# Minibinder design against a Bacteroidota serine/threonine protein kinase

Target sequence: MKKILKCAFVNLLIAMVGGFTSVYAQATGDSFATALKNKSANLVYIYSEAPGFAAEKGGKVEGVTVDVMRDFEAFLLDKYGITVQSTINKQHANNFTTYLSAVKRSSGGVFGLSNTTITEARKRAYTFSPSYISNIAMLLTHKDVPTLGSLQQIAEAFKGKTAITIKETTNEDEILKIKAKYMPALKIEYVNYFDEAMVKISNSTDYFTNVDFTYYLNALNTKKPVKRHPVGDNATEEFGIIMPKNSDWVEPFNEFLNEDYQTGSNYRKIIATHLGPNALQLLDAITLSK

Starting binder: MSEEEKEKERFLEFMVRFARFMMRVMETLPDDEREVLKEFLQDMIRSVLHSDDDEFIKFMEAYADNEDAPIDLFIEYKRKKRRR

In silico complex, binder last:
Amino acid sequence: MKKILKCAFVNLLIAMVGGFTSVYAQATGDSFATALKNKSANLVYIYSEAPGFAAEKGGKVEGVTVDVMRDFEAFLLDKYGITVQSTINKQHANNFTTYLSAVKRSSGGVFGLSNTTITEARKRAYTFSPSYISNIAMLLTHKDVPTLGSLQQIAEAFKGKTAITIKETTNEDEILKIKAKYMPALKIEYVNYFDEAMVKISNSTDYFTNVDFTYYLNALNTKKPVKRHPVGDNATEEFGIIMPKNSDWVEPFNEFLNEDYQTGSNYRKIIATHLGPNALQLLDAITLSK
Amino acid sequence: MSEEEKEKERFLEFMVRFARFMMRVMETLPDDEREVLKEFLQDMIRSVLHSDDDEFIKFMEAYADNEDAPIDLFIEYKRKKRRR
């Protein structure tokens, strides 16, 4: 009886572990080489919730990246005669970390739709399109927190505050730089959505966060009591469409996502529609300052 | 019902609670937490395989009547993992 019960329990545990491999099935889409041969492609879009870039509204995912992919599909039809059938994988909508893992494990015509920053670290594990938009990562607090005059002041000015961020984001990297250089005892709270961070800083001076400029613009439009600290800006970031390592889709994406497309009235309309007209002003200011 | 049959039913009920815990959390946990759950189960398999039959029965006796044992063991595992 003892050995039988032990064996039964071990077999139960083994069966449970086997279930994880089923749940984590890899996404696969057609390669560009296959698409050229067949004049058709089945593509998979994995998204992570990012307001303005990819977000569900009324059961439909909408945003800048969705519209960019639809324009890419039109480009493929016009240039190469390729008809695209696409599906959106919603499994990772609420978790940026698992979104990145899902793209990494995928193969062929799989594209990540979110606000994904192109980084040298990520380029070692993924393939990126060219940048489609520049970003400003902003340091935000409640409006009643005095504005920082310099980052050197942050240890005293933000003493006792908790930073809020999302694991594996470039926004986390900004928080970790502050922790390493200025605030080694900084407490970090992790959330799944930056909207949660925005709620916390709107309701209390005890928190701060680093978020992309779109969260700040939305907070201004909805009159939330938040404040940007300009000394904390990082305006060097660029967003790209993330793909599995060695994706052959990068070549037609480079061809599509050229200067004419990015400066065209259609693309500017996409930005204004999803991010608002103030986003165009801010992005134009970044371009002039380069 | 014999004492042995009562003990067997008690342990089978514990195994059912473990299965229910796993099915419930697999569908609801974020992927990073699911990976920790997978590691927890793998470490438990390893621990049980390295135990003798009497050690296994002592483990079952410690937890078989605790309705929250599956979640308590997982919470404790997560706490230990963060301390490493």
């Amino acid at each position: 009886m003892k050995k039988i019960l032990k064996c039964a329990f071990v077999n139960l545990l083994i069966a449970m572990v086997g279930g994880f491999t089923s749940v984590y099935a890899q996404a696969t889409g057609d390669s560009f080489a296959t698409a050229l041969k067949n004049k058709s492609a089945n593509l998979v879009y994995i998204y992570s919730e990012a307001p303005g870039f990819a977000a569900e509204k009324g059961g439909k995912v909408e945003g800048v990246t969705v519209d960019v992919m639809r324009d890419f599909e039109a480009f493929l039809l016009d240039k190469y005669g390729i008809t695209v059938q696409s599906t959106i994988n919603k499994q990772h909508a609420n978790n940026f970390t698992t979104y990145l893992s899902a793209v990494k494990r995928s193969s062929g015509g799989v594209f990540g739709l979110s606000n994904t920053t192109i980084t040298e670290a990520r380029k070692r594990a993924y393939t990126f399109s060219p940048s489609y938009i520049s970003n400003i990562a902003m340091l935000l607090t409640h409006k009643d927190v005095p504005t920082l005059g310099s980052l050197q002041q942050i240890a005293e000015a933000f003493k006792g505050k908790t930073a809020i961020t999302i694991k594996e984001t470039t926004n986390e990297d900004e928080i970790l730089k502050i922790k390493a250089k200025y605030m080694p005892a900084l407490k970090i709270e992790y959330v799944n959505y930056f909207d949660e961070a925005m709620v916390k800083i709107s309701n209390s001076t005890d928190y701060f966060t680093n978020v992309d400029f779109t969260y700040y613009l939305n907070a201004l439009n909805t009159k939330k009591p938040v404040k940007r600290h300009p000394v904390g800006d990082n305006a060097t970031e660029e967003f790209g469409i993330i793909m599995p390592k060695n994706s052959d889709w990068v070549e037609p994406f480079n061809e599509f996502l050229n200067e004419d497309y990015q400066t065209g009235s259609n693309y500017r309309k996409i930005i204004a529609t999803h991010l608002g007209p103030n986003a165009l002003q801010l992005l134009d200011a970044i371009t002039l300052s380069k | 019902m014999s004492e042995e049959e009562k003990e067997k039913e008690r342990f089978l009920e514990f195994m059912v609670r473990f299965a229910r815990f796993m099915m419930r959390v697999m569908e609801t946990l974020p992927d990073d937490e699911r990976e920790v759950l997978k590691e927890f189960l793998q470490d438990m398999i390893r621990s049980v395989l390295h135990s003798d039959d009497d050690e296994f029965i002592k483990f079952m006796e410690a937890y078989a009547d605790n309705e929250d044992a599956p979640i308590d063991l997982f919470i404790e595992y997560k706490r230990k993992k963060r301390r490493r």

All structures and outcomes here are computed predictions, and no binding has been measured.

## Variant 1

Met26→Leu + Ile45→Leu leaves predicted affinity about as is. These conservative substitutions in binder helices 1 and 2 preserve hydrophobic character, and neither sequence yields a reliable bound structure. The starting binder remains the parent sequence.

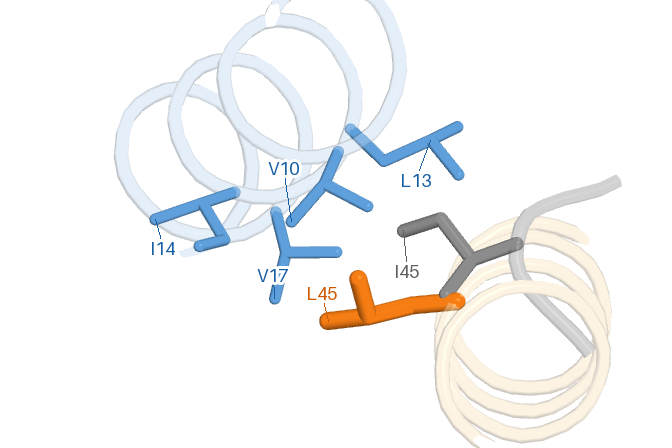
Ile45→Leu with target Val10, Leu13, Ile14 and Val17 (old side chain gray, new orange, target residues blue). Here and below, any dashes link polar atoms that lie close in one sampled model; some don't hold up in repeat predictions, and the text doesn't count them.

## Variant 2

Predicted binding, given Leu49→Gln + Ile57→Val + Arg79→Lys, stays roughly level. The substitutions span helices 2 to 4, but the binder's placement remains uncertain, leaving no contacts to interpret. None is kept.

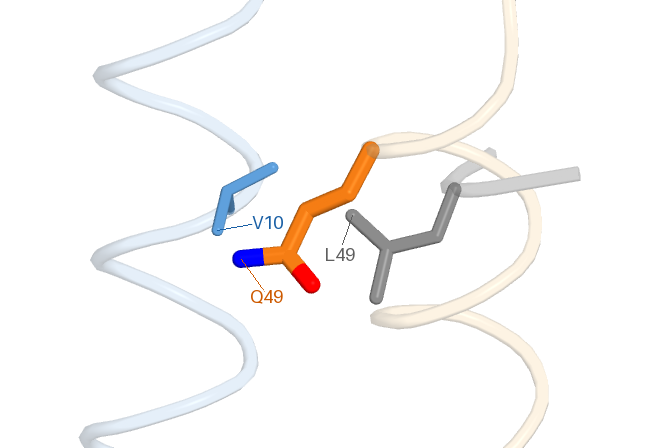
Leu49→Gln with target Val10.

## Variant 3

Lys38→Arg + His50→Glu + Lys81→Met is a probable improvement in the model, and a well-defined complex appears. In helix 2, Arg38 lies against target Phe20 despite the like charge of target Arg105 nearby, while Glu50 makes no lasting contact. In helix 4, Met81 packs against target Ala121, Arg122 and Tyr126, and hydrogen-bonds to Arg122 through its backbone.

An uncharged side chain may suit that arginine-containing patch better than lysine, though no substitution is isolated. All three enter the parent sequence.

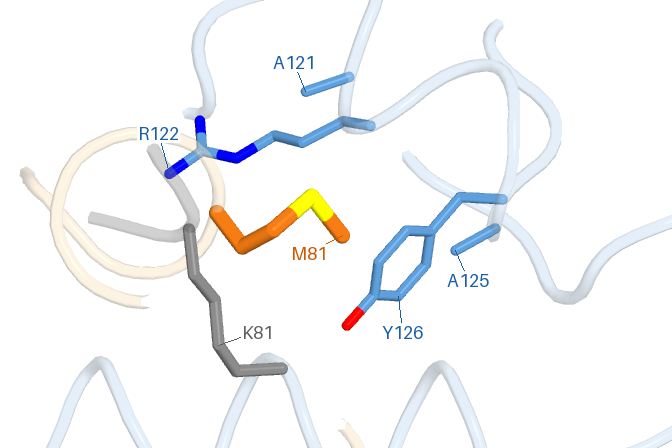
Lys81→Met with target Ala121, Arg122, Ala125 and Tyr126, the old binder superimposed on the new pose.

## Variant 4

Compared with the parent sequence, the binder carrying Gln42→Glu + Leu49→Gln shows a gain in predicted affinity. Both helix 2 positions keep their partners, 42 on target Val17 and 49 on target Val10, so the contacts do not explain the gain. Both substitutions carry forward.

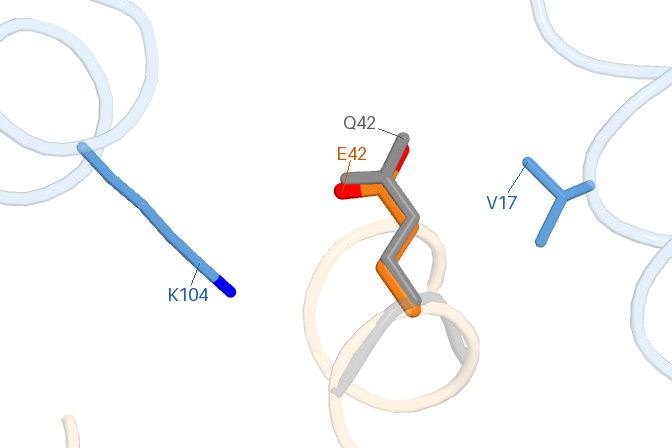
Gln42→Glu with target Val17 and Lys104.

## Variant 5

For Leu41→Val, the computed verdict is a loss. From helix 2, leucine reaches target Met16, Val17 and Phe20. Valine keeps Val17 and picks up target Leu13, but loses the other two. The shorter side chain probably underfills this hydrophobic patch, and Leu41 stays.

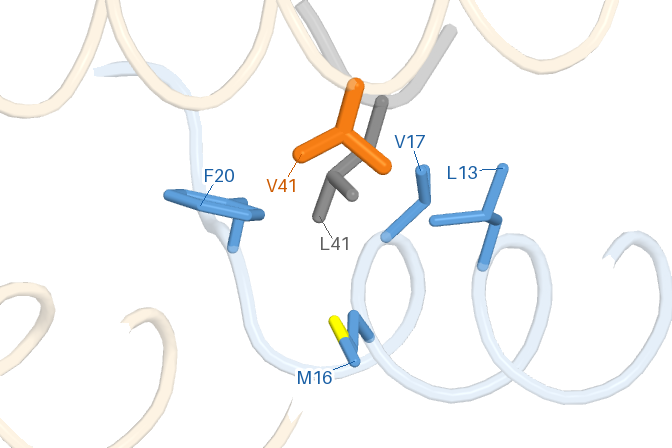
Leu41→Val with target Leu13, Met16, Val17 and Phe20.

## Variant 6

Met15→Phe + Phe18→Trp + Glu42→Ile is flagged for a large predicted affinity loss. In helix 1, position 15 keeps target Phe9 but trades Leu5 for Ala8 and Leu12. Trp18 retains target Phe9, Leu13 and Met16, and Ile42 retains target Val17. Elsewhere, binder Glu4, Glu39 and Met81 lose target Met1, Lys104 and Ala121, respectively.

The bulkier rings may shift the binder, although no single substitution can be blamed. The variant is dropped.

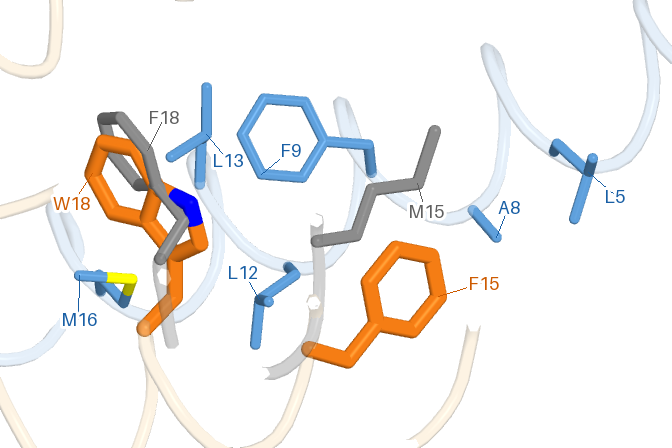
Met15→Phe + Phe18→Trp with target Leu5, Ala8, Phe9, Leu12, Leu13 and Met16.

## Variant 7

Met15→Phe + Met44→Val + Phe56→Glu greatly weakens predicted affinity, and no reliable complex remains. In the parent sequence, these residues converge on target Phe9 from three helices. Met15 also touches target Leu5, Met44 target Leu13, and Phe56 target Leu5 and Lys6. Reshaping this cluster while adding a charge plausibly disrupts its packing. Nothing is retained.

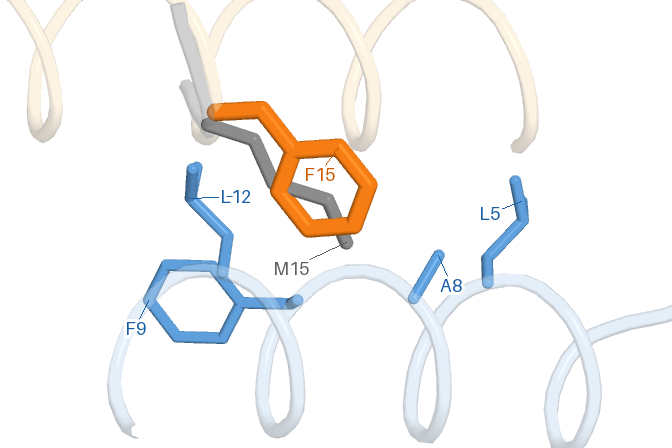
Met15→Phe with target Leu5, Ala8, Phe9 and Leu12.

## Variant 8

Modelled binding, given Leu41→Tyr, drops sharply, and the binder's placement becomes uncertain. Tyrosine's rigid ring and hydroxyl may not fit where leucine meets target Met16, Val17 and Phe20. Together with the valine result, this suggests a site sensitive to both size and shape. Leu41 stays.

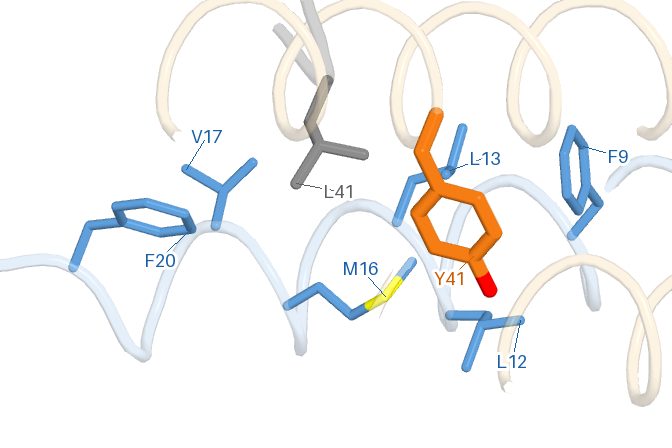
Leu41→Tyr superimposed on the parent pose, with target Phe9, Leu12, Leu13, Met16, Val17 and Phe20.

## Variant 9

Arg38→Gly is a probable major impairment in the model. Arginine packs against target Phe20, whereas glycine only grazes it. Losing the side chain, and perhaps destabilizing helix 2, seems to outweigh any relief of repulsion from target Arg105. Arg38 is retained.

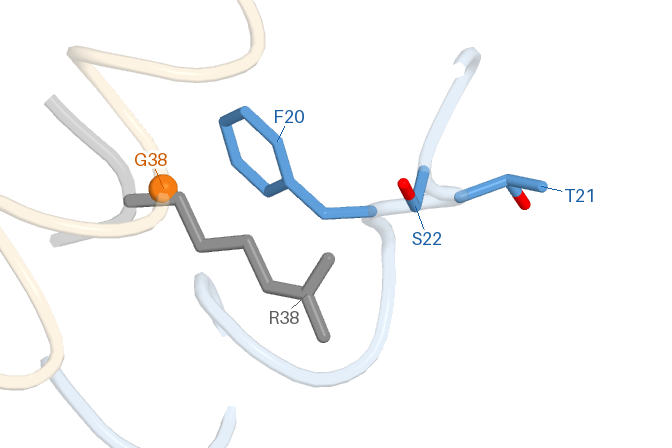
Arg38→Gly with target Phe20, Thr21 and Ser22.

## Variant 10

Against the parent sequence, the binder carrying Arg83→Lys shows a loss of predicted affinity. This residue in the binder's C-terminal tail keeps its backbone hydrogen bond to target Arg122 and its salt bridge with target Asp173. Its packing moves from target Glu168 to Thr170, a small change that does not clearly explain the loss. The substitution is not adopted here.

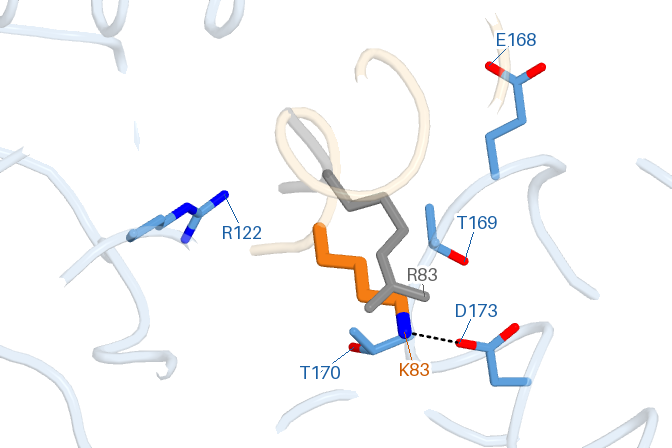
Arg83→Lys with target Arg122, Glu168, Thr169, Thr170 and Asp173.

## Variant 11

For Ile45→Leu + Arg46→Asp + Arg83→Lys, the computed verdict is a gain. In helix 2, Leu45 adds target Val10 to the existing Leu13 and Ile14 contacts. Asp46 has no steady partner, but removes a positive charge near target Lys245. Lys83 keeps its hydrogen bond and salt bridge, and now packs against target Glu168, Thr169, Thr170 and Asp173. Binder Leu41 loses target Val17, and binder Asp53 loses its salt bridge with target Lys6.

Since Lys83 alone was unfavorable, the gain probably comes from the helix 2 changes or from the combination. All three enter the parent sequence.

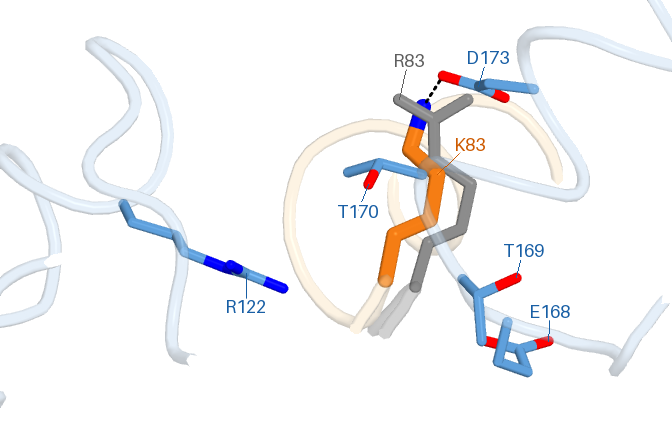
Arg83→Lys, in this combination, with target Arg122, Glu168, Thr169, Thr170 and Asp173.

## Variant 12

Arg34→Leu + Phe56→Tyr + Lys78→Met is flagged for a large predicted affinity loss, with no dependable bound structure. In the parent sequence, Arg34 in helix 2 touches target Phe20, Phe56 in helix 3 touches target Leu5, Lys6 and Phe9, and Lys78 in helix 4 has no steady partner. Added polarity at 56 could be a problem shared with variant 7, but neither variant isolates it. All three are discarded.

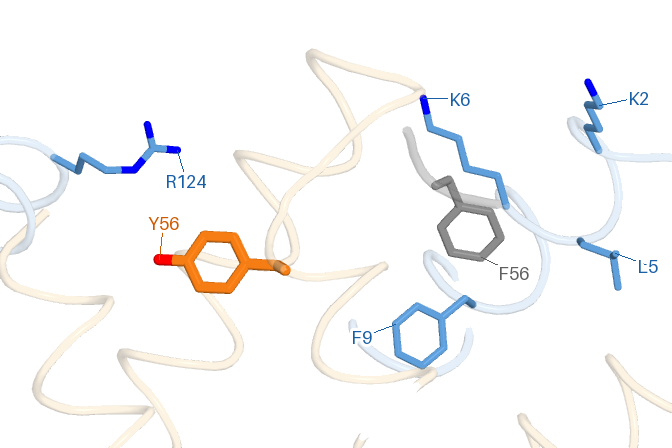
Phe56→Tyr superimposed on the parent pose, with target Lys2, Leu5, Lys6, Phe9 and Arg124.

## Variant 13

Arg82→Lys improves predicted affinity. At the end of helix 4, arginine packs against target Leu100 and hydrogen-bonds to target Ser101, Tyr126 and the Thr97 backbone. Lysine keeps only the Ser101 bond and packs against Thr97 and Leu100, while binder Met81 regains contact with Tyr126. The slimmer side chain may let its neighbor settle, offsetting the lost hydrogen bonds. Lys82 carries forward.

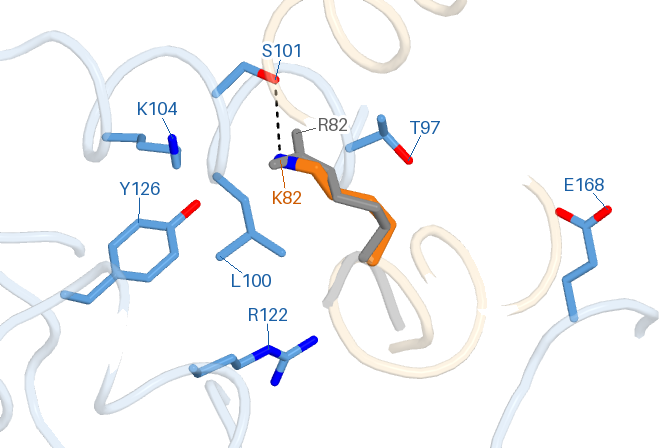
Arg82→Lys with target Thr97, Leu100, Ser101, Lys104, Arg122, Tyr126 and Glu168.

## Variant 14

Predicted binding, given Glu7→Val + Ala19→Gly, drops steeply. In helix 1, Val7 reaches target Met1 where glutamate had no steady contact, but Gly19 gives up alanine's contact with target Leu12. Binder Phe11, Met15 and Val36 gain target Ala8, Leu12 and Thr97, respectively. Binder Leu12 and Met15 lose target Leu5, and binder Glu39 loses target Lys104.

Both new residues are poorer helix formers, so helix 1 may loosen or shift. Neither is kept.

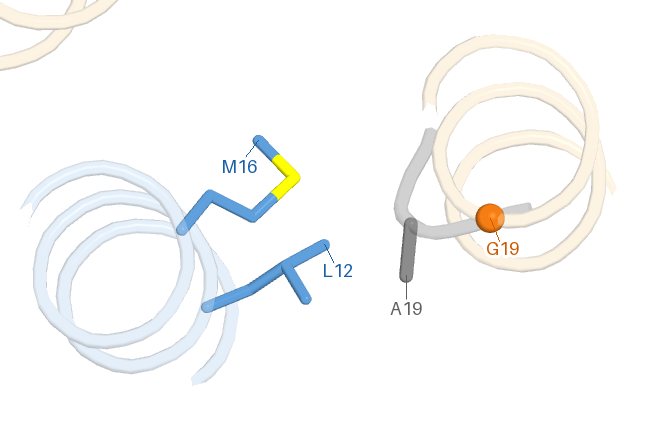
Ala19→Gly with target Leu12 and Met16.

## Variant 15

Arg38→His is a probable major impairment in the model. Histidine still touches target Phe20 and adds target Arg105, while binder Arg84 gains target Asn115. However, binder Glu39 loses target Lys104, and binder Met81 loses target Ala121 and its backbone bond to target Arg122.

Touching Phe20 is apparently not enough. The glycine and histidine results suggest that arginine's length and flexibility help seat the binder. Arg38 stays.

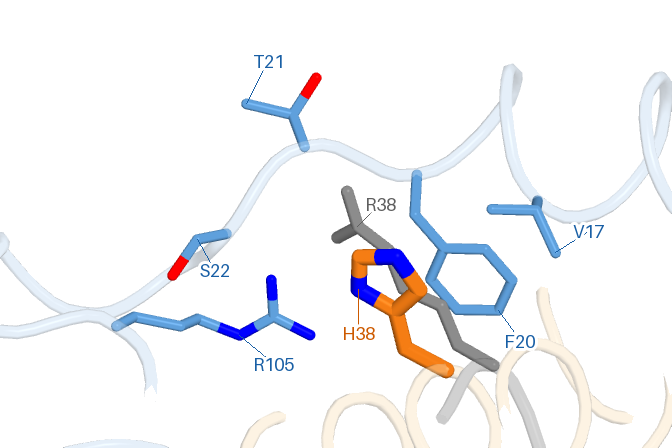
Arg38→His with target Val17, Phe20, Thr21, Ser22 and Arg105.

## Resulting design

Variant 13 is the best overall, with a confidently modelled interface and much better predicted binding than the start.

Final binder: MSEEEKEKERFLEFMVRFARFMMRVMETLPDDEREVLREFLEDMLDSVQESDDDEFIKFMEAYADNEDAPIDLFIEYKRKMKKR

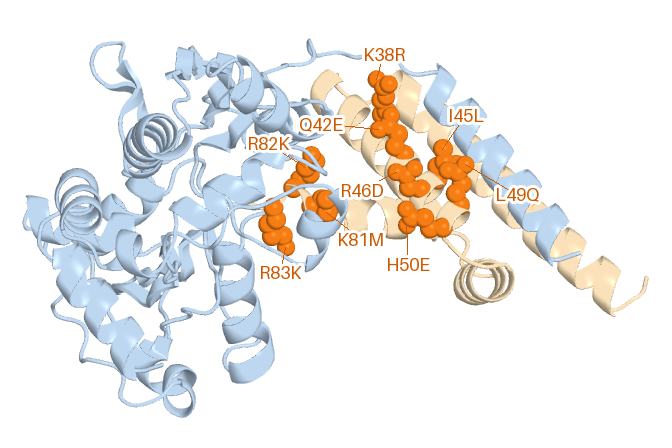
The final complex, with the target pale blue, the binder pale orange and side chains that differ from the start as orange spheres.

## What the target wants

The predictions favor a hydrophobic groove around the target's N-terminal helix, from Leu5 to the adjoining Phe20. Binder Phe14, Met15, Phe18, Met44, Val48, Phe56 and Phe59 surround target Phe9, with Ala19, Leu41 and Leu45 further along the groove. Substitutions made singly support a medium-sized aliphatic residue, leucine, at 41 and the long side chain of arginine at 38.

At the second patch, the predictions favor uncharged Met81 against target Ala121, Arg122 and Tyr126, lysine over arginine at 82, and a positive charge at 83 paired with target Asp173. Acidic residues at binder 42, 46 and 50 appear in improved variants, though none is tested alone.

The predictions disfavor valine or tyrosine at 41 and glycine or histidine at 38. On evidence from combined substitutions only, they also discourage larger rings at 15 and 18, valine at 44, polar groups at 56 and glycine at 19.